A site lined with arginine and lysine, bordered by acidic side chains and a helical patch of alanine and valine, poses a mixed chemical problem. A binder must replace the water around the charged groups it buries while also fitting a nonpolar surface. The target here is 2,3-bisphosphoglycerate-dependent phosphoglycerate mutase from Bifidobacterium longum subsp. infantis, and its partner is a 66-residue minibinder. All structures and binding outcomes are computational estimates, and none has been measured.

Target sequence: MTYKLVLLRHGQSAWNKTNQFTGWVDVPLTEQGEAEAKRGGELLKEKNVLPDIVFTSLLRRAINTANIALDAADRLWIPVQRDWRLNERHYGALQGKNKTEIREEYGDEKFMLWRRSYATPPPEIDPNDQYAQNNDPRYAGDPVPEAECLANVVERVKPYFESAIEPELKAGKTVLIAAHGNSLRAIVKMLDNLSEEEIAKVNIPTAIPLLYELDENFKPIKPRGEYLDPEAAAAGAAAVAAQGQK

Starting binder: MTINPEELSDRALEGYLRTARAANDDGDELPLMALKALVAPDSDDPFAGIRALEAQLERVERRARQ

Structure prediction before any mutation:
């Protein structure tokens, strides 16, 4: 018996377009992001990978990506669960800041440390900052971080996956997870048993469904799963890799 | 080797952008640096490559609306 799990990274958001750190700030999709989500749903339908239940974060860019994709796949009617534990990594004091400006202000070394380190979070956000979530009613009764590294994301995602998502897979449901780069990489790390160094190199393109078929122990039948549009997933990476050899 | 973004097919342009956007969100500098070398080699800005591709997509979308 094999389980089917689909991972879907949200489409382009407004702050992706303006090159700002987003994290837990509830930024909307762009029109292009919506089109990307629709194409993702068309792939689900074309490949007959039809979800029976969907899990999203509490952030609109992931929620709307799921809705648009499911609508395109004629699956908008399925049960949905939304949970903060699937939210993107919280970028602390960097939330809302322009990436070019932060690099220029703090230098490349700190900039790379805050963006890439598995275990080093960015500076903590002031709880009174306009981009802090301390007074957001959606998180009433839940922890609200002031900053996160990828290790913190893994720590919140793993128990949620085990307690809420695995039971749906065991019930024979095809599960869709619509979320973010760091939260989906946390799931990939868990499924493929990747080291800290290995997960740092994983790249999940926006809005291309990634299908995992899992054995009864939730181990991938094919390591790293299969993208439903492998040419699209590979097209930019192959050309960039060839140029990067210089 | 460098590439003029205007010479990319729509599918190639979208593939580069999806990869670059994900790398940028994740703090993975290598794809961004490679993209800059490919489409914006004279810039000192590591985001110039993704910016050049975003501008080209905007031009493509404007033409499609006419």
């Amino acid at each position: 018996m094999t389980y089917k799990l689909v991972l879907l990274r949200h489409g382009q958001s407004a702050w992706n377009k303006t090159n700002q750190f987003t994290g837990w700030v509830d930024v909307p999709l762009t029109e292009q992001g919506e089109a990307e989500a629709k194409r993702g749903g068309e792939l689900l339908k074309e490949k007959n990978v039809l979800p029976d239940i969907v899990f999203t974060s509490l952030l609109r860019r992931a929620i709307n990506t799921a809705n648009i994709a499911l609508d395109a796949a004629d699956r908008l009617w399925i049960p949905v669960q939304r949970d903060w534990r699937l939210n993107e990594r919280h970028y602390g004091a960097l939330q809302g800041k322009n990436k070019t400006e932060i690099r220029e202000e703090y230098g490349d070394e700190k900039f790379m440390l805050w963006r890439r380190s598995y275990a080093t979070p960015p500076p903590e956000i002031d709880p009174n900052d306009q981009y802090a979530q301390n007074n957001d009613p959606r998180y009433a009764g839940d922890p609200v971080p002031e900053a996160e590294c990828l290790a913190n994301v893994v720590e919140r995602v793993k128990p949620y996956f085990e307690s809420a998502i695995e039971p749906e897979l065991k019930a024979g449901k095809t599960v869709l997870i619509a979320a973010h780069g760091n939260s989906l990489r946390a799931i990939v790390k868990m499924l493929d048993n990747l080291s800290e160094e290995e997960i740092a190199k994983v790249n999940i393109p926006t809005a291309i469904p990634l299908l995992y078929e899992l054995d009864e122990n939730f181990k991938p039948i094919k390591p790293r799963g299969e993208y439903l549009d492998p040419e699209a997933a590979a097209a930019g990476a192959a050309a960039v890799a060839a140029q990067g050899q210089k | 080797m460098t590439i003029n973004p205007e010479e990319l097919s729509d599918r190639a342009l979208e593939g580069y952008l999806r990869t670059a956007r994900a790398a940028n969100d994740d703090g993975d500098e290598l794809p961004l640096m490679a993209l800059k070398a490919l489409v914006a080699p004279d810039s000192d800005d590591p985001f110039a490559g993704i910016r050049a591709l975003e501008a080209q997509l905007e031009r493509v979308e404007r033409r499609a609306r006419q």

Each candidate makes replacements in the running best, initially the starting binder.

Relative to that start, A22D with E58I is predicted to strongly disfavor complex formation. Binder A22, in helix 1, lightly contacts target R9, N203, I204 and P205, while binder E58, in helix 3, grazes target K17. The candidate cannot be placed reliably on the target. Burying a carboxylate at position 22 may be costly, but the two replacements are not tested apart.

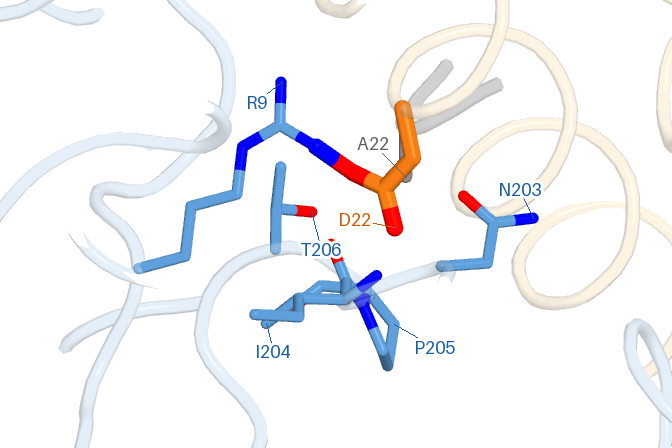
Binder A22D beside target R9 and N203 to T206, with the old side chain gray, the new one orange and target residues blue. Only one of the repeated predictions is pictured each time, with dashes for its possible hydrogen bonds; a bond that most other predictions lack is treated as absent in the text.

Grafting D26Y and G27T onto the running best greatly loosens its predicted grip. Binder D26 forms salt bridges with target R9 and R185, and the backbone of the adjoining loop residue G27 hydrogen-bonds to target R116. No dependable pose emerges, but tyrosine cannot supply the lost charge, and branched threonine may restrict the loop.

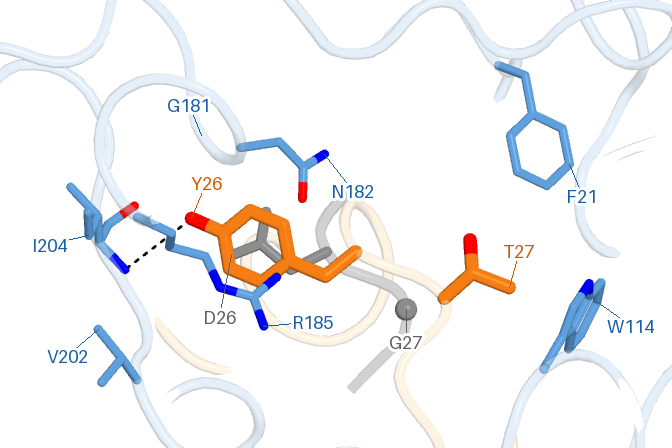
Binder D26Y and G27T with target F21, W114, N182 and R185.

After G27A and E54R, modelled binding deteriorates sharply. These replacements alter the same loop glycine and a helix 3 glutamate that hydrogen-bonds to target Q12. The new contacts are uncertain. Even a methyl group can strain a turn built around glycine, although the charge reversal could also be responsible.

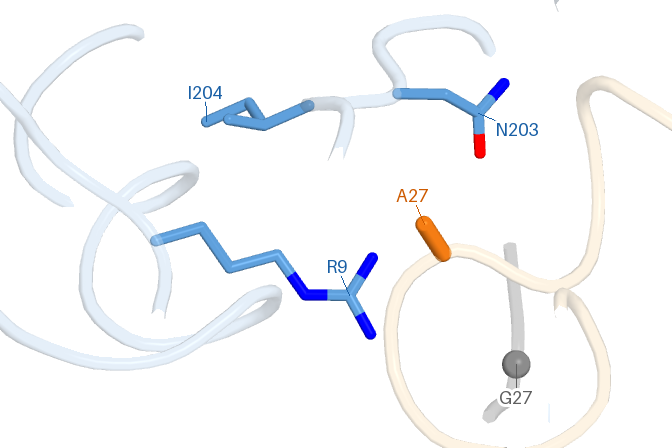
Binder G27A near target R9, N203 and I204, with the previous binder overlaid on the new pose.

R21S with G27Q is expected to disfavor complex formation. Binder R21 reaches from helix 1 to lie against target Q12, hydrogen-bond to Q32 and pair with E36. The model settles on no trustworthy arrangement, but serine is uncharged and probably too short to do that work, and the loop again loses its glycine.

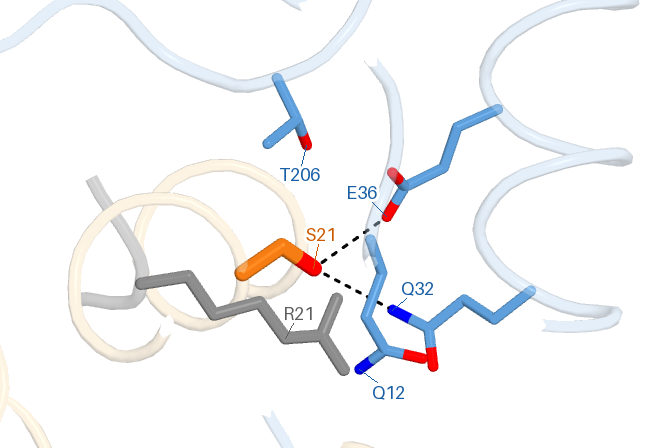
Binder R21S with target Q12, Q32, E36 and T206.

Relative to the running best, N24E with G27R seems in the model to strongly disfavor complex formation. Binder N24, late in helix 1, hydrogen-bonds to target N19 and R115, and what replaces those bonds is unresolved. Every candidate lacking G27 has fallen behind, which suggests that the glycine matters, though each carries a second replacement.

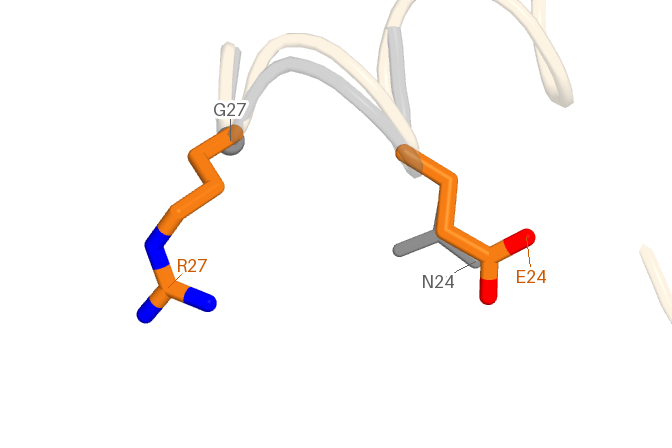
Binder N24E and G27R, with the previous binder overlaid on the new pose.

Grafting N24W and L38I onto the running best loosens its computed grip. Binder L38, in helix 2, only brushes target Q243, whereas binder N24 adds backbone bonds with target K99 and R115 to its side-chain bonds. A bulky indole may fit this polar spot poorly, though there is no reliable pose to confirm it.

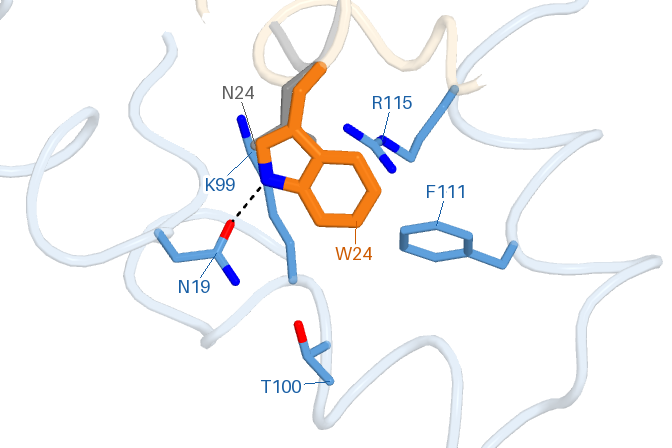
Binder N24W with target N19, K99, T100, F111 and R115.

After A22Q and L30D, predicted binding probably deteriorates. Binder Q22 rests against target R9, N203 and I204 and hydrogen-bonds to N203. Binder D30 bonds to target Q245, where leucine had no steady partner. Elsewhere, binder R11 loses its salt bridges to target D229 and E231, so the local gains may come at the expense of the wider fit.

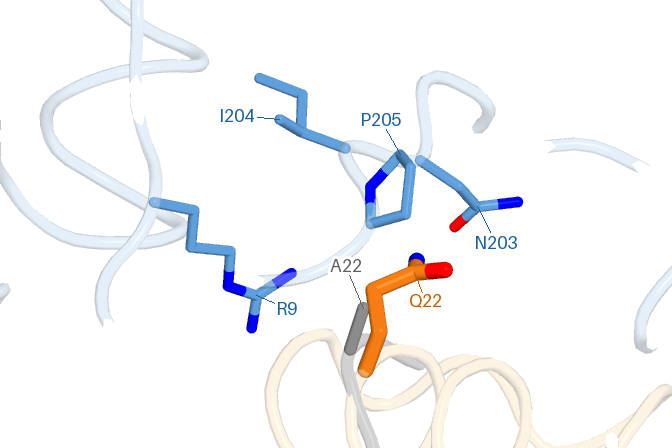
Binder A22Q with target R9, N203, I204 and P205.

R18N with L38M likely disfavors complex formation, though the prediction leaves some doubt. Binder R18, in helix 1, lies against target E36 and I208 and bonds to the T206 backbone. Asparagine instead concentrates on target T206, bonding to both backbone and side chain, while binder M38 meets target A239. Possibly offsetting this, binder R11, Y16 and R21 lose contacts with target E231, A239 and Q12, respectively. The start remains the running best.

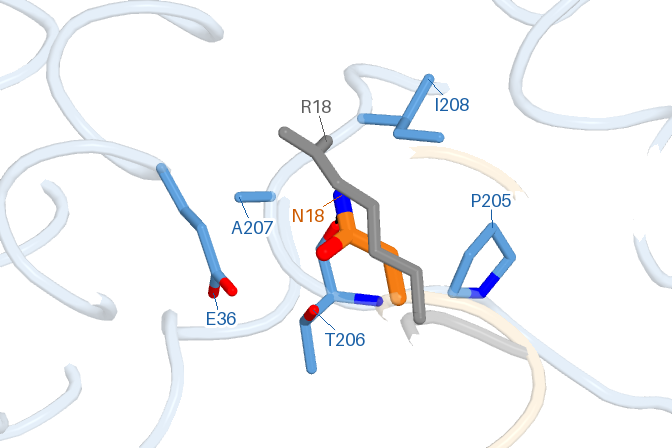
Binder R18N with target E36 and P205 to I208.

Relative to the running best, R18N with N24Q is predicted to strongly favor complex formation. Binder N18 again hydrogen-bonds to target T206, and now also bonds to E36 and touches I208. Binder Q24 trades asparagine's bonds with target N19 and R115 for one to the backbone of target N16, keeping its backbone bond to K99.

Amides both donate and accept hydrogen bonds, which plausibly suits these stretches of exposed target backbone. Yet R18N also appears in the preceding candidate, so its value may depend on its companion, and neither replacement earns sole credit. Both are carried forward.

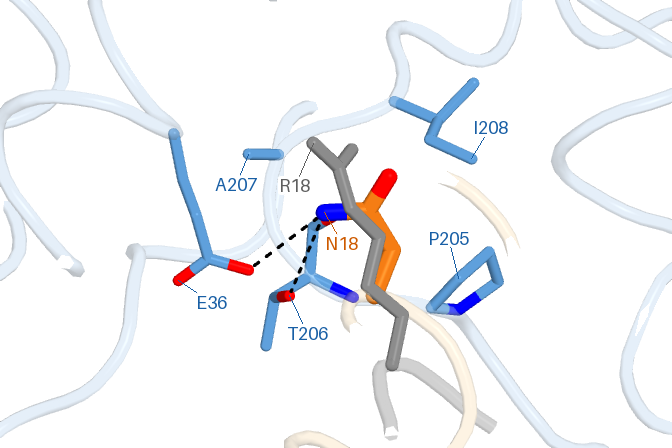
Binder R18N in this candidate, with target E36 and P205 to I208.

Grafting S9T and L30E onto the new running best slightly improves its predicted grip. Neither serine nor threonine at binder loop position 9 has a steady target contact here. Binder E30, in helix 2, just grazes target V240, and binder A34 gains contact with target A239. These contacts offer little explanation for the small gain. Both replacements are kept.

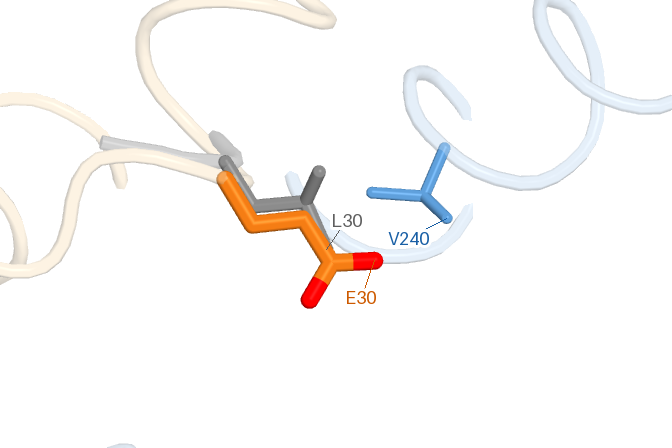
Binder L30E beside target V240.

After E14L and P31L, computed binding improves. In helix 1, binder L14 still lies against target R39 but gives up glutamate's salt bridge. Binder P31 has no lasting target contact, whereas L31 nestles against target N203, A239, V240 and Q243, as binder A34 loses A239 and V240. Leucine plausibly covers this largely nonpolar patch better, and removing proline may help helix 2, though the two replacements' effects cannot be separated. Both join the running best.

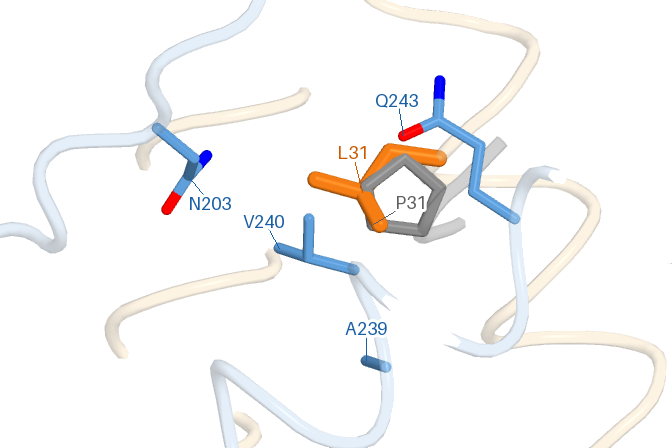
Binder P31L with target N203, A239, V240 and Q243.

A12K with Q24Y is expected to strongly disfavor complex formation. In helix 1, binder K12 turns alanine's faint contact with target E231 into a salt bridge. Binder Y24 retains contact with target N16 and adds packing and hydrogen bonds with N19. Meanwhile, binder T9, R11 and Y16 lose interactions with target E231, E46 and A239, respectively. The larger side chains may shift helix 1, but the contacts do not fully explain so large a decline.

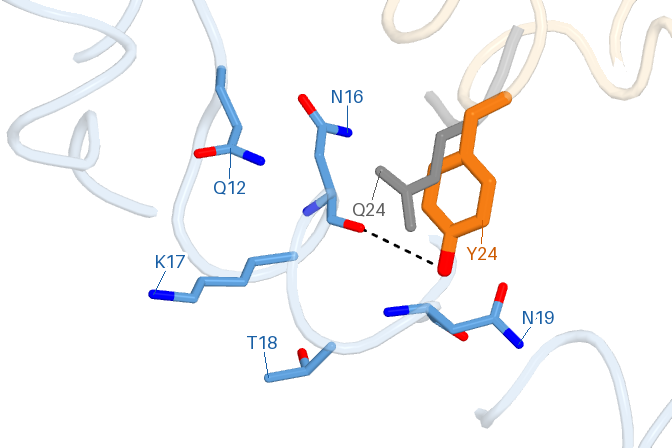
Binder Q24Y with target Q12 and N16 to N19.

Relative to the running best, R21K with L35K seems by computation to strongly disfavor complex formation. Binder R21 bonds with target Q32 and E36, and binder L35, in helix 2, covers target A239. No convincing pose results. Lysine keeps arginine's charge but lacks its broad hydrogen-bonding group, and at position 35 it would put a charge against a nonpolar surface. Either could be costly.

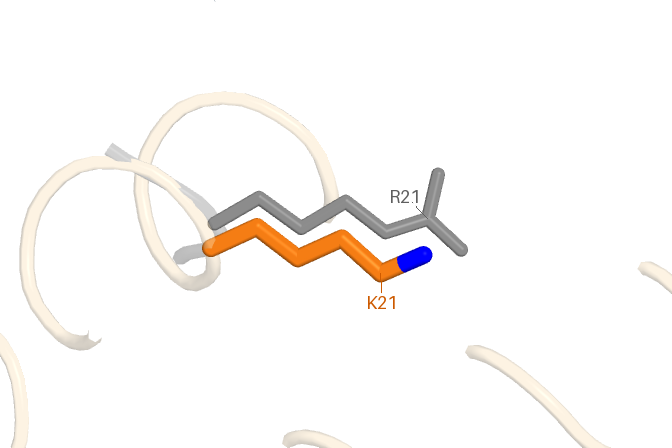
Binder R21K, with the previous binder overlaid on the new pose.

Grafting Y16F and N18Q onto the running best greatly loosens its modelled grip. Without the hydroxyl, binder F16 in helix 1 keeps contact with target A235 but loses A239. Binder Q18 preserves the backbone-mediated bonds with target T206 but loses asparagine's bonds to the side chains of target E36 and T206. Binder R11 also loses its salt bridge to target E46. Both replacements look conservative, suggesting that exact reach matters at one or both positions.

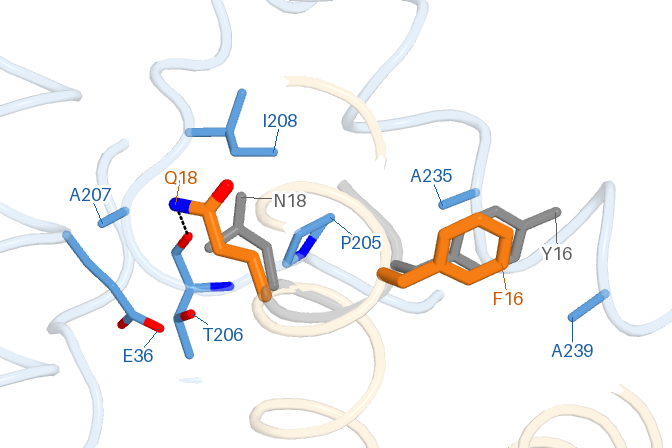
Binder N18Q and Y16F with target E36, T206, I208, A235 and A239.

The overall best carries S9T, E14L, R18N, N24Q, L30E and P31L. It is predicted to bind far better than the start, with a confidently modelled interface.

Final binder: MTINPEELTDRALLGYLNTARAAQDDGDEELLMALKALVAPDSDDPFAGIRALEAQLERVERRARQ

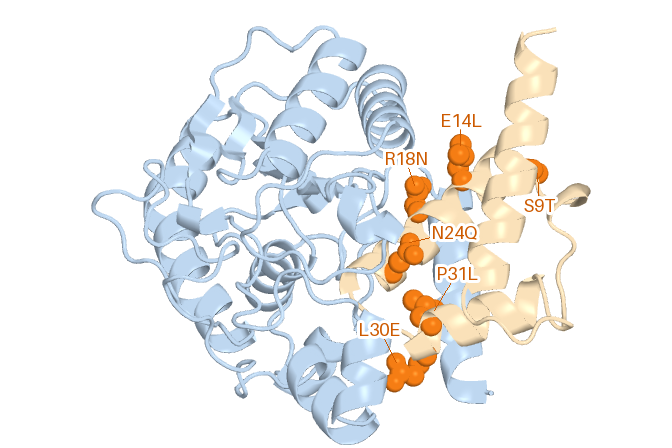
The final complex, with the target pale blue, the binder pale orange and side chains that differ from the start as orange spheres.

Against this target, the predictions favor an acidic turn facing the basic site. Binder D25 pairs with target R9, D26 with R9 and R185, D28 with R115 and R116, E29 with R103, and E30, in the final model, with R116. Glycine appears preferred at binder position 27. Along helix 1, the favored combination has a short amide at 18 for target T206 and E36, arginine at 21 for Q32 and E36, a small residue at 22, and glutamine at 24 for N16. Binder R11 adds salt bridges to target E46 and D229, and binder L14 rests on target R39. Binder Y16, L31, L35 and L38 supply aromatic and aliphatic cover for the helix around target A239.

Because the replacements come in pairs, the cautions are inferences. The predictions argue against removing binder D26, G27 or R21, enlarging A22, lengthening N18 to glutamine, placing an aromatic ring at 24, or putting lysine at 12 or 35. They also suggest judging each new contact alongside whatever is lost elsewhere in the interface.